The target is a zinc finger CHC2-type domain-containing protein from a Chloroflexota bacterium.

Target sequence: MTMVDLPALKRRNPLGDVVEASGVQLRGQGRVRQGVCPFHEEQEGSFTVYADSERWFCFGCGEGGDVLDYVRRIDGLSLPQAIVRLNGGAGCDTSAAVVGGGPRPPPPPPRAAPPAPPPQPPAPPG

Starting minibinder: PSRKERRYRFLKRFFRKNFPGEISDKEMEEYIEEMMQNENLMEHLELPEMQEFAKEHPEEMRRLFRIFFRRIRRRLKKRKQ

Folding the sequences together gives this model.
Amino acid sequence: MTMVDLPALKRRNPLGDVVEASGVQLRGQGRVRQGVCPFHEEQEGSFTVYADSERWFCFGCGEGGDVLDYVRRIDGLSLPQAIVRLNGGAGCDTSAAVVGGGPRPPPPPPRAAPPAPPPQPPAPPG
Amino acid sequence: PSRKERRYRFLKRFFRKNFPGEISDKEMEEYIEEMMQNENLMEHLELPEMQEFAKEHPEEMRRLFRIFFRRIRRRLKKRKQ
């Protein structure tokens, strides 16, 4: 039985901070901020982050979700892998001491690029 | 009323309030049909925070939706080729 407290995990990983750590620059001073979407090519700032809901939505590509959906999509991770990433992780609070004595996961690598495009169906040669 | 009928009425009211005289009835019906197929969008529009955003920053909200409409039109145009 996995005893991960998802609300606490999400509180320790505010969506805006995770998004900025992955290389997206967010603009705005209110509870809703905008940036260039990392999941499709654009320059208009159609990616939105809603701080009260802790959700994101992109008006350019129509995708959305919470911080776990974001991490899964940006790095191609399973749900358990995304939980480990955020629980051990990059951009988490500065109390760097590992809770408990067990091994911790390695830090995630810096993000440099969006995920690979979806596979194309194979074309028969002829 | 059904969930689909409630969403349709919500979107018609949304268009009348935010894009008056800008979008024809035919365009509006096309946009509503595409928007109702996107569950992520519909769930976001139904959040109170999104309604507050549209009220506090209506120009930014309209800018974002014009991006969404333009991509709908572009995709429909490419499918006709």
């Amino acid at each position: 039985m996995t005893m991960v407290d998802l609300p606490a995990l999400k509180r320790r990983n505010p969506l805006g901070d995770v998004v900025e750590a992955s290389g997206v620059q967010l603009r705005g001073q209110g509870r809703v901020r905008q940036g260039v979407c990392p999941f499709h090519e654009e320059q208009e700032g159609s990616f939105t982050v809603y701080a009260d809901s802790e959700r994101w939505f992109c008006f350019g590509c129509g995708e959305g979700g919470d911080v776990l959906d974001y991490v899964r999509r940006i790095d191609g991770l399973s749900l358990p892998q995304a939980i480990v990433r955020l629980n051990g992780g990059a951009g988490c609070d500065t109390s760097a001491a590992v809770v408990g004595g067990g091994p911790r996961p390695p830090p995630p690598p810096p993000r440099a690029a969006p995920p690979a495009p979806p596979p194309q169906p194979p074309a028969p040669p002829g | 009323p059904s969930r689909k009928e409630r969403r349709y009425r919500f979107l018609k009211r949304f268009f009348r309030k935010n894009f008056p005289g800008e979008i024809s009835d035919k365009e509006m019906e096309e946009y509503i049909e595409e928007m109702m197929q996107n569950e992520n969008l519909m769930e976001h529009l139904e959040l109170p925070e999104m309604q507050e955003f549209a009220k506090e920053h209506p120009e930014e909200m309209r800018r974002l939706f014009r991006i969404f409409f333009r991509r709908i039109r572009r995709r429909l145009k490419k499918r006709k080729q």

Every structure and every change in binding described here is a computed prediction, with no measurement to confirm it.

## Variant 1: Position 65

The substitution p.Phe65Pro falls in the binder's fifth helix, where Phe65 rests against the target's Phe59. It is computed to be unfavorable. Proline only grazes Phe59, and the binder's Leu64 loses the target's Ser46, although new contacts appear elsewhere. Proline probably costs both hydrophobic surface and helix stability, since it lacks a backbone amide hydrogen.

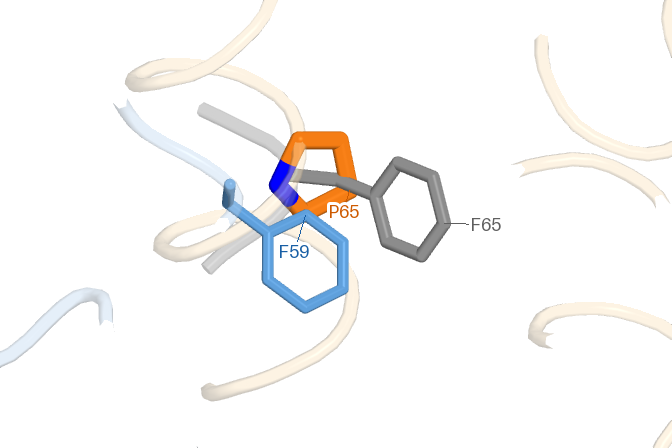
The p.Phe65Pro site beside target Phe59, with the old side chain in gray, the new one in orange and target residues in blue. Each close-up shows one of several predicted models, with close polar atoms joined by dashes; only those that persist from model to model count as bonds in the text.

## Variant 2: Position 53

In the binder's fourth helix, p.Phe53Glu replaces a ring that lies on the target's Val32. The ranking is essentially unchanged. Glutamate still reaches Val32, suggesting that this contact does not require an aromatic side chain.

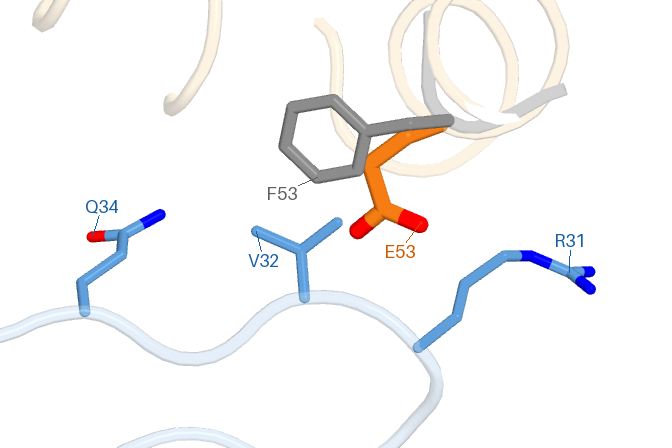
The p.Phe53Glu site with target Arg31, Val32 and Gln34.

## Variant 3: Positions 49, 50 and 65

This variant combines p.Glu49Asp, p.Met50Val and p.Phe65Leu. The binder's Glu49 hydrogen-bonds to the target's Ala51–Ser53 loop, Met50 touches target Tyr50, and Phe65 meets target Phe59.

Together they rank level with the incumbent, the best design so far. Aspartate keeps its bonds to Ser53, while valine and leucine retain the original packing partners. Preserving each side chain's character seems to suffice.

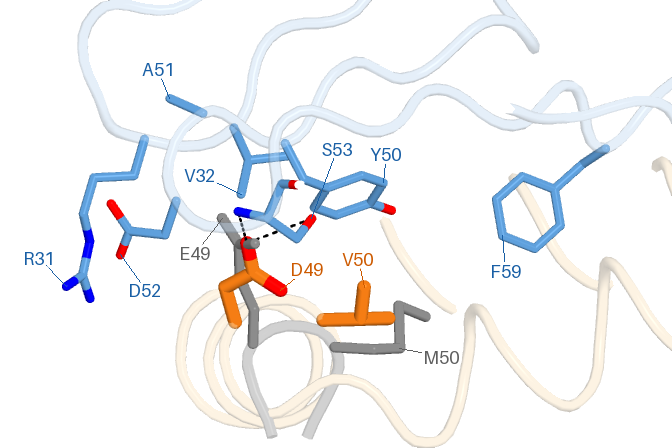
The p.Glu49Asp and p.Met50Val sites near target Tyr50, Asp52 and Ser53.

## Variant 4: Positions 64, 65 and 70

Here p.Leu64Phe, p.Phe65Arg and p.Arg70Lys all alter the fifth helix. Leu64 sits on the target's Ser46, Thr48 and Phe59, Phe65 shares that Phe59, and Arg70 forms a salt bridge with target Glu44.

The variant ranks far lower. Phe64 keeps leucine's partners and adds target Gln34, but neither Arg65 nor Lys70 holds a stable contact. Trading hydrophobic packing for a charge at 65 is a plausible cause, though it is not isolated.

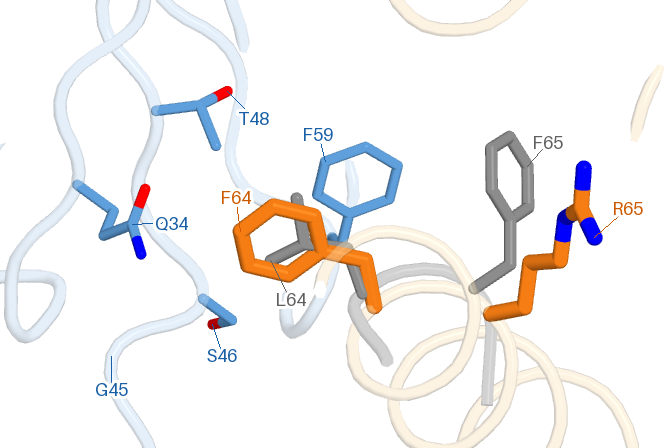
The p.Leu64Phe and p.Phe65Arg sites with target Gln34, Ser46, Thr48 and Phe59.

## Variant 5: Positions 38, 43 and 63

Next come p.Asn38Ile, p.Glu43Gln and p.Arg63Ser. The binder's loop residue Asn38 hydrogen-bonds to the backbone of target Gly62, Glu43 brushes target Arg55, and Arg63 bonds to the backbone of target Glu44 and Gly45.

This set is computed to be strongly unfavorable, and the binder cannot be placed reliably on the target. Isoleucine has no side-chain hydrogen-bonding group and serine has little reach, but without a trustworthy structure the cause remains open.

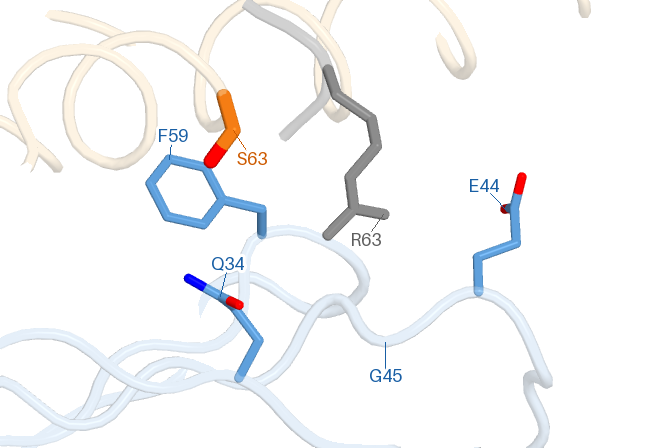
The p.Arg63Ser site, overlaid on the earlier design's pose, near target Glu44 and Gly45.

## Variant 6: Positions 41, 47 and 71

The substitutions are p.Leu41Met, p.Leu47Asn and p.Arg71His. The binder's Leu41 lies against target Phe57, while Leu47 and Arg71 only skim target Ser53 and Gly60, respectively.

The computed effect is neutral. Met41 adds target Phe59, Asn47 hydrogen-bonds to Ser53, and His71 settles on target Gly60 and Cys61. These extra contacts bring no evident gain, so the starting design remains the incumbent.

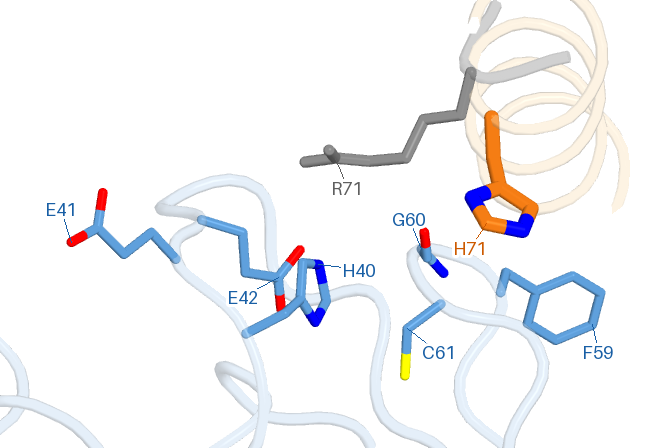
The p.Arg71His site with target Phe59, Gly60 and Cys61.

## Variant 7: Position 63

On its own, p.Arg63Glu reverses the charge of the binder residue that bonds to the backbone of target Glu44 and Gly45. It ranks lower. Glu63 finds no lasting partner. A carboxylate cannot donate hydrogen bonds to backbone carbonyls, and it may also be repelled by Glu44.

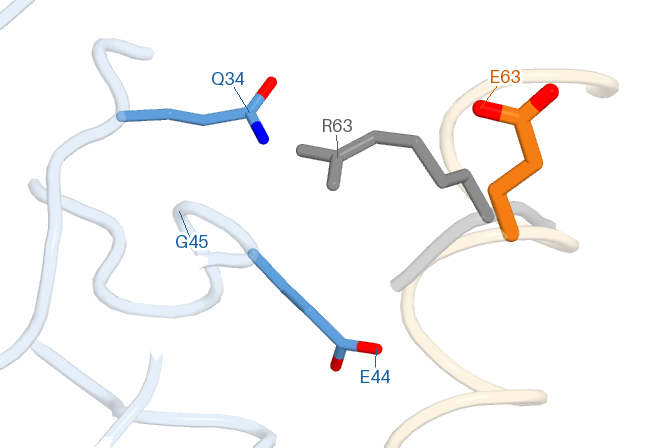
The p.Arg63Glu site with target Gln34, Glu44 and Gly45.

## Variant 8: Positions 63, 67 and 70

With p.Arg63Leu, p.Ile67Val and p.Arg70Pro, the changes surround the target's Glu44. The binder's Arg63 bonds to its backbone, Ile67 presses against it and target Ser46, and Arg70 pairs with its charge.

A much lower ranking follows, with no dependable binding arrangement. Removing both arginines while putting proline into the helix could disrupt this whole edge of the interface, but the contributions cannot be separated.

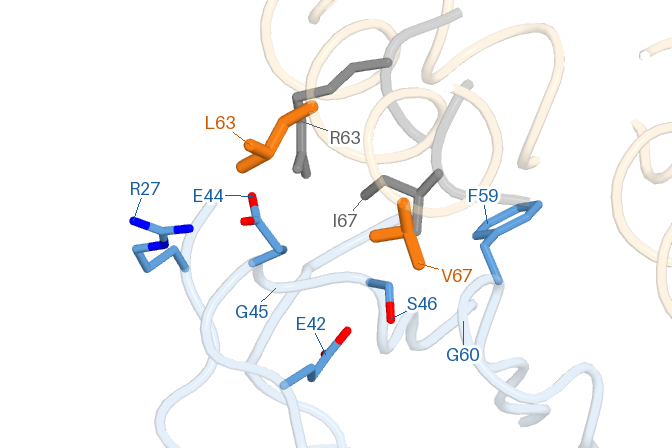
The p.Ile67Val and p.Arg63Leu sites near target Glu44, Gly45 and Ser46.

## Variant 9: Position 60

The substitution p.Glu60Arg changes a fifth-helix residue that scarcely reaches the target's Gln34. It is computed to be favorable and gives a new incumbent.

Arg60 hydrogen-bonds to Gln34 and to the backbone of target Gln29 and Val32, and the binder's Leu64 now touches Gln34 too. Arginine's length and hydrogen-bond donors probably let it use polar groups that glutamate left unengaged.

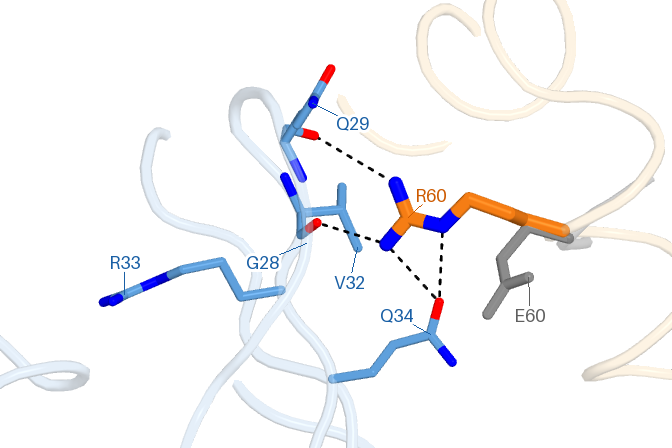
The p.Glu60Arg site with target Gln29, Val32 and Gln34.

## Variant 10: Position 64

With Arg60 in place, p.Leu64Arg replaces the leucine nestled against the target's Gln34, Thr48 and Phe59. The variant ranks far below the incumbent.

Of those partners, Arg64 keeps only Phe59, and it bonds to Gly126 in the target's tail instead. The binder's Arg60 also loses its bond to target Val32. A charged side chain appears poorly suited to this packed position.

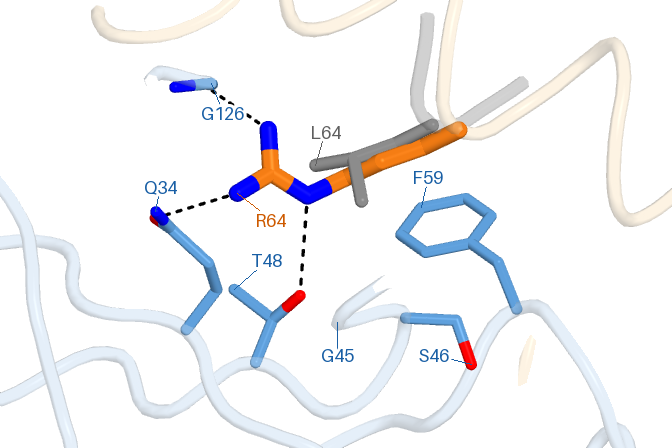
The p.Leu64Arg site with target Gln34, Thr48, Phe59 and Gly126.

## Variant 11: Positions 44, 68 and 71

This variant joins p.His44Ser, p.Phe68His and p.Arg71Tyr. In the incumbent, the binder's His44 lies along target Tyr50, Trp56 and Phe57, Phe68 meets target Phe57 and Phe59, and Arg71 contacts target Cys61.

The trio ranks higher and is carried forward. Ser44 still touches Tyr50 and Phe57, and His68 keeps both aromatic partners while adding hydrogen bonds to Phe59's backbone. Tyr71 spreads over target Gly60, Cys61 and Gly62, retaining a backbone bond to Cys61.

Some contacts are lost elsewhere, including the bond from binder Arg60 to target Val32. Rings that both pack and hydrogen-bond may suit this glycine-rich loop, but no single substitution can be credited.

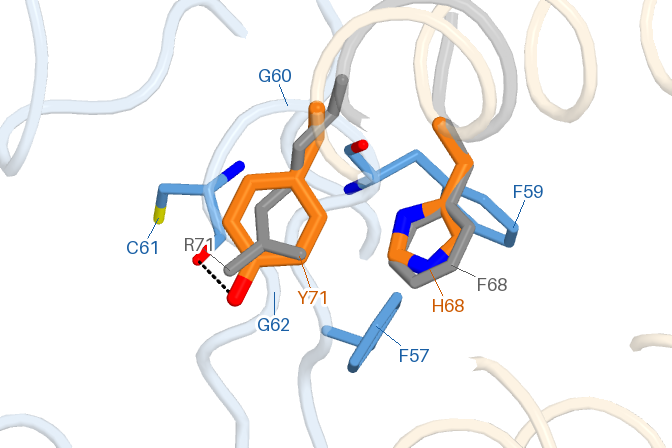
The p.Arg71Tyr and p.Phe68His sites with target Phe57, Phe59, Gly60, Cys61 and Gly62.

## Variant 12: Positions 49, 53 and 70

The next set is p.Glu49Asn, p.Phe53Val and p.Arg70His. The binder's Glu49 touches target Arg31 and bonds to target Asp52 and Ser53, Phe53 covers target Val32, and Arg70 pairs with target Glu44.

The combination is computed to be highly unfavorable. Asn49 bonds to Asp52 but releases Ser53, Val53 keeps Val32, and His70 has no consistent partner. The binder's Ser44 and Phe65 also leave target Phe57 and Phe59, respectively, so the damage may be spread across the interface.

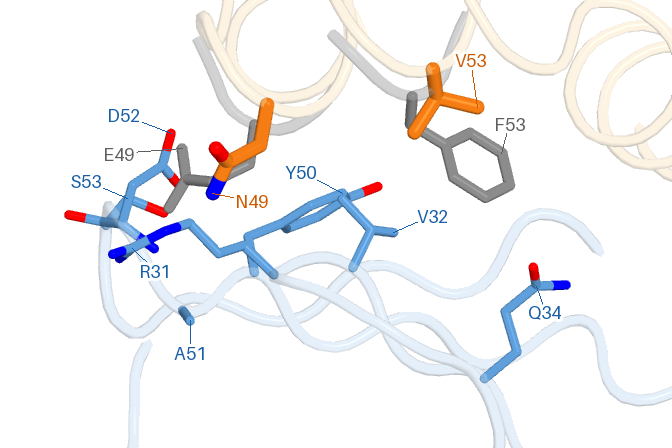
The p.Glu49Asn and p.Phe53Val sites with target Arg31, Val32, Asp52 and Ser53.

## Variant 13: Position 63

The single substitution p.Arg63Asn removes an arginine that now bonds only to the backbone of target Glu44. The ranking hardly moves, even though Asn63 makes no persistent contact. That bond seems dispensable in this incumbent, hinting that glutamate's earlier penalty came from its charge.

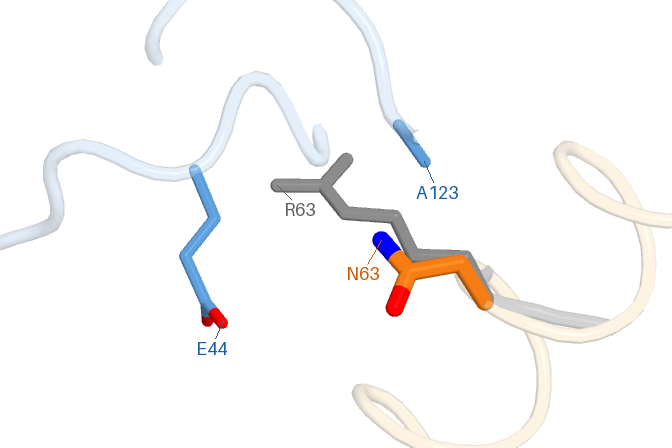
The p.Arg63Asn site with target Glu44 and Ala123.

## Variant 14: Positions 41, 64 and 70

Here p.Leu41Phe accompanies p.Leu64Ile and p.Arg70Met. The binder's Leu41 contacts target Phe57 and Phe59, Leu64 contacts target Thr48 and Phe59, and Arg70 forms the salt bridge with target Glu44.

The result ranks much lower. Phe41 keeps both partners, but Ile64 loses Thr48, Met70 disengages, and the binder's Phe65 slips off Phe59. Altered side-chain shapes may disturb the fit around Phe59, although no one change is singled out.

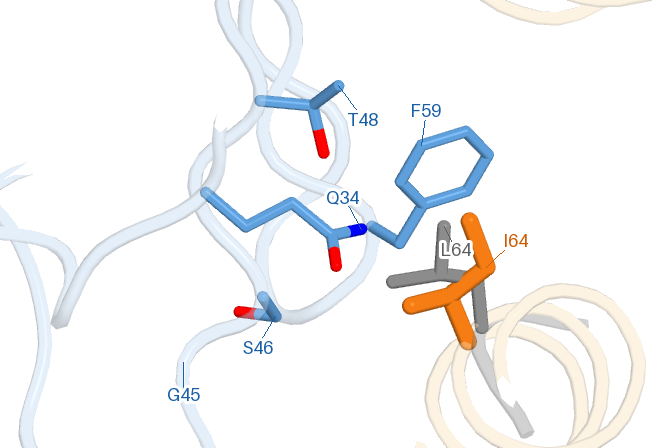
The p.Leu64Ile site with target Ser46, Thr48 and Phe59.

## Variant 15: Positions 53, 64 and 71

This variant carries p.Phe53Met, p.Leu64Tyr and p.Tyr71Glu. The outgoing residues touch, in order, the target's Val32, its Thr48 and Phe59, and its Gly60–Gly62 stretch.

It ranks alongside the incumbent and is not kept. Met53 holds Val32, and Tyr64 preserves leucine's packing while hydrogen-bonding to target Gln34. Glu71 gives up Gly62 and the backbone bond to Cys61. Gains and losses may cancel.

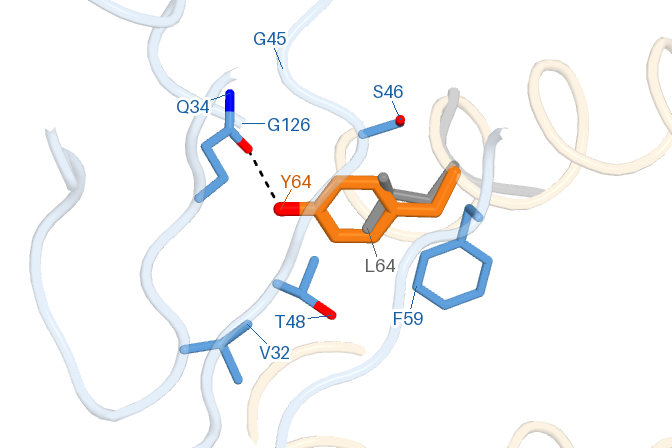
The p.Leu64Tyr site with target Gln34, Thr48 and Phe59.

## Variant 16: Position 70

Alone, p.Arg70Lys keeps a positive charge on the binder residue paired with target Glu44. It is computed to be neutral, although lysine makes only marginal contact with Glu44. The salt bridge therefore looks nonessential, and this substitution by itself is unlikely to explain variant 4.

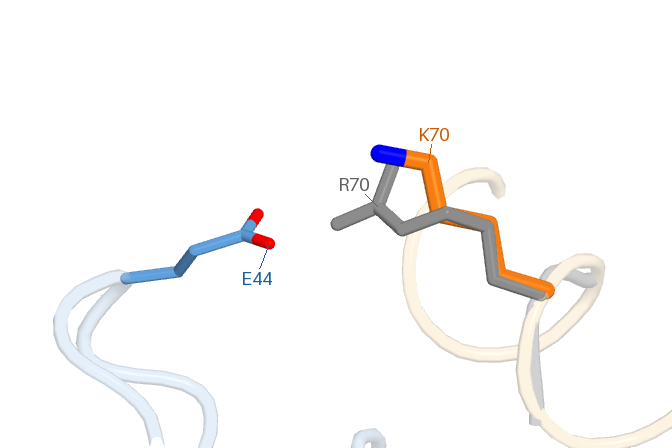
The p.Arg70Lys site beside target Glu44.

## What the target wants

The best design is variant 11, carrying p.His44Ser, p.Glu60Arg, p.Phe68His and p.Arg71Tyr. It ranks higher than the start, and its interface is predicted with confidence.

Final sequence: PSRKERRYRFLKRFFRKNFPGEISDKEMEEYIEEMMQNENLMESLELPEMQEFAKEHPERMRRLFRIHFRYIRRRLKKRKQ

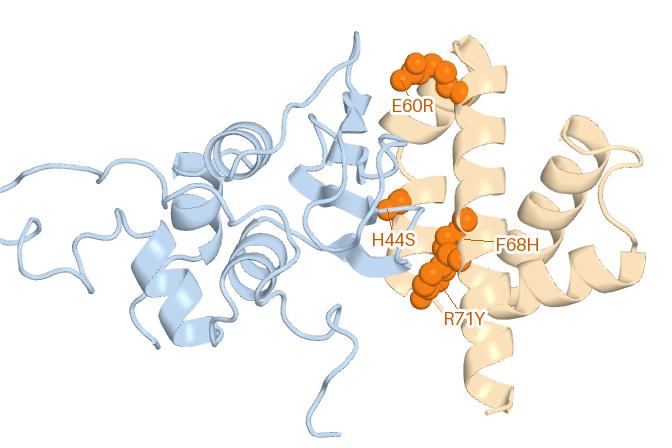
The final complex, with the target in pale blue, the binder in pale orange and the substituted side chains as orange spheres.

The predictions favor hydrophobic cover for the target's Tyr50, Phe57 and Phe59, supplied by binder residues including Leu41, Met50, Leu64, Phe65 and Ile67. Position 64 appears to want an uncharged side chain that reaches both Thr48 and Phe59 on the target, with leucine the best-supported choice. Position 65 accepted leucine in combination, while 53 tolerates varied side chains.

Around that core, they favor arginine at binder position 60, facing target Gln34, and the combination of Ser44, His68 and Tyr71, the latter two bonding to the target's Phe59–Cys61 backbone. An acidic residue at 49 preserves the bonds to target Ser53.

They argue against proline at 65, arginine at 64 and glutamate at 63. Arg63 and Arg70 each tolerate a mild replacement alone, but every multiple substitution involving either ranked far lower, so broader changes there deserve caution.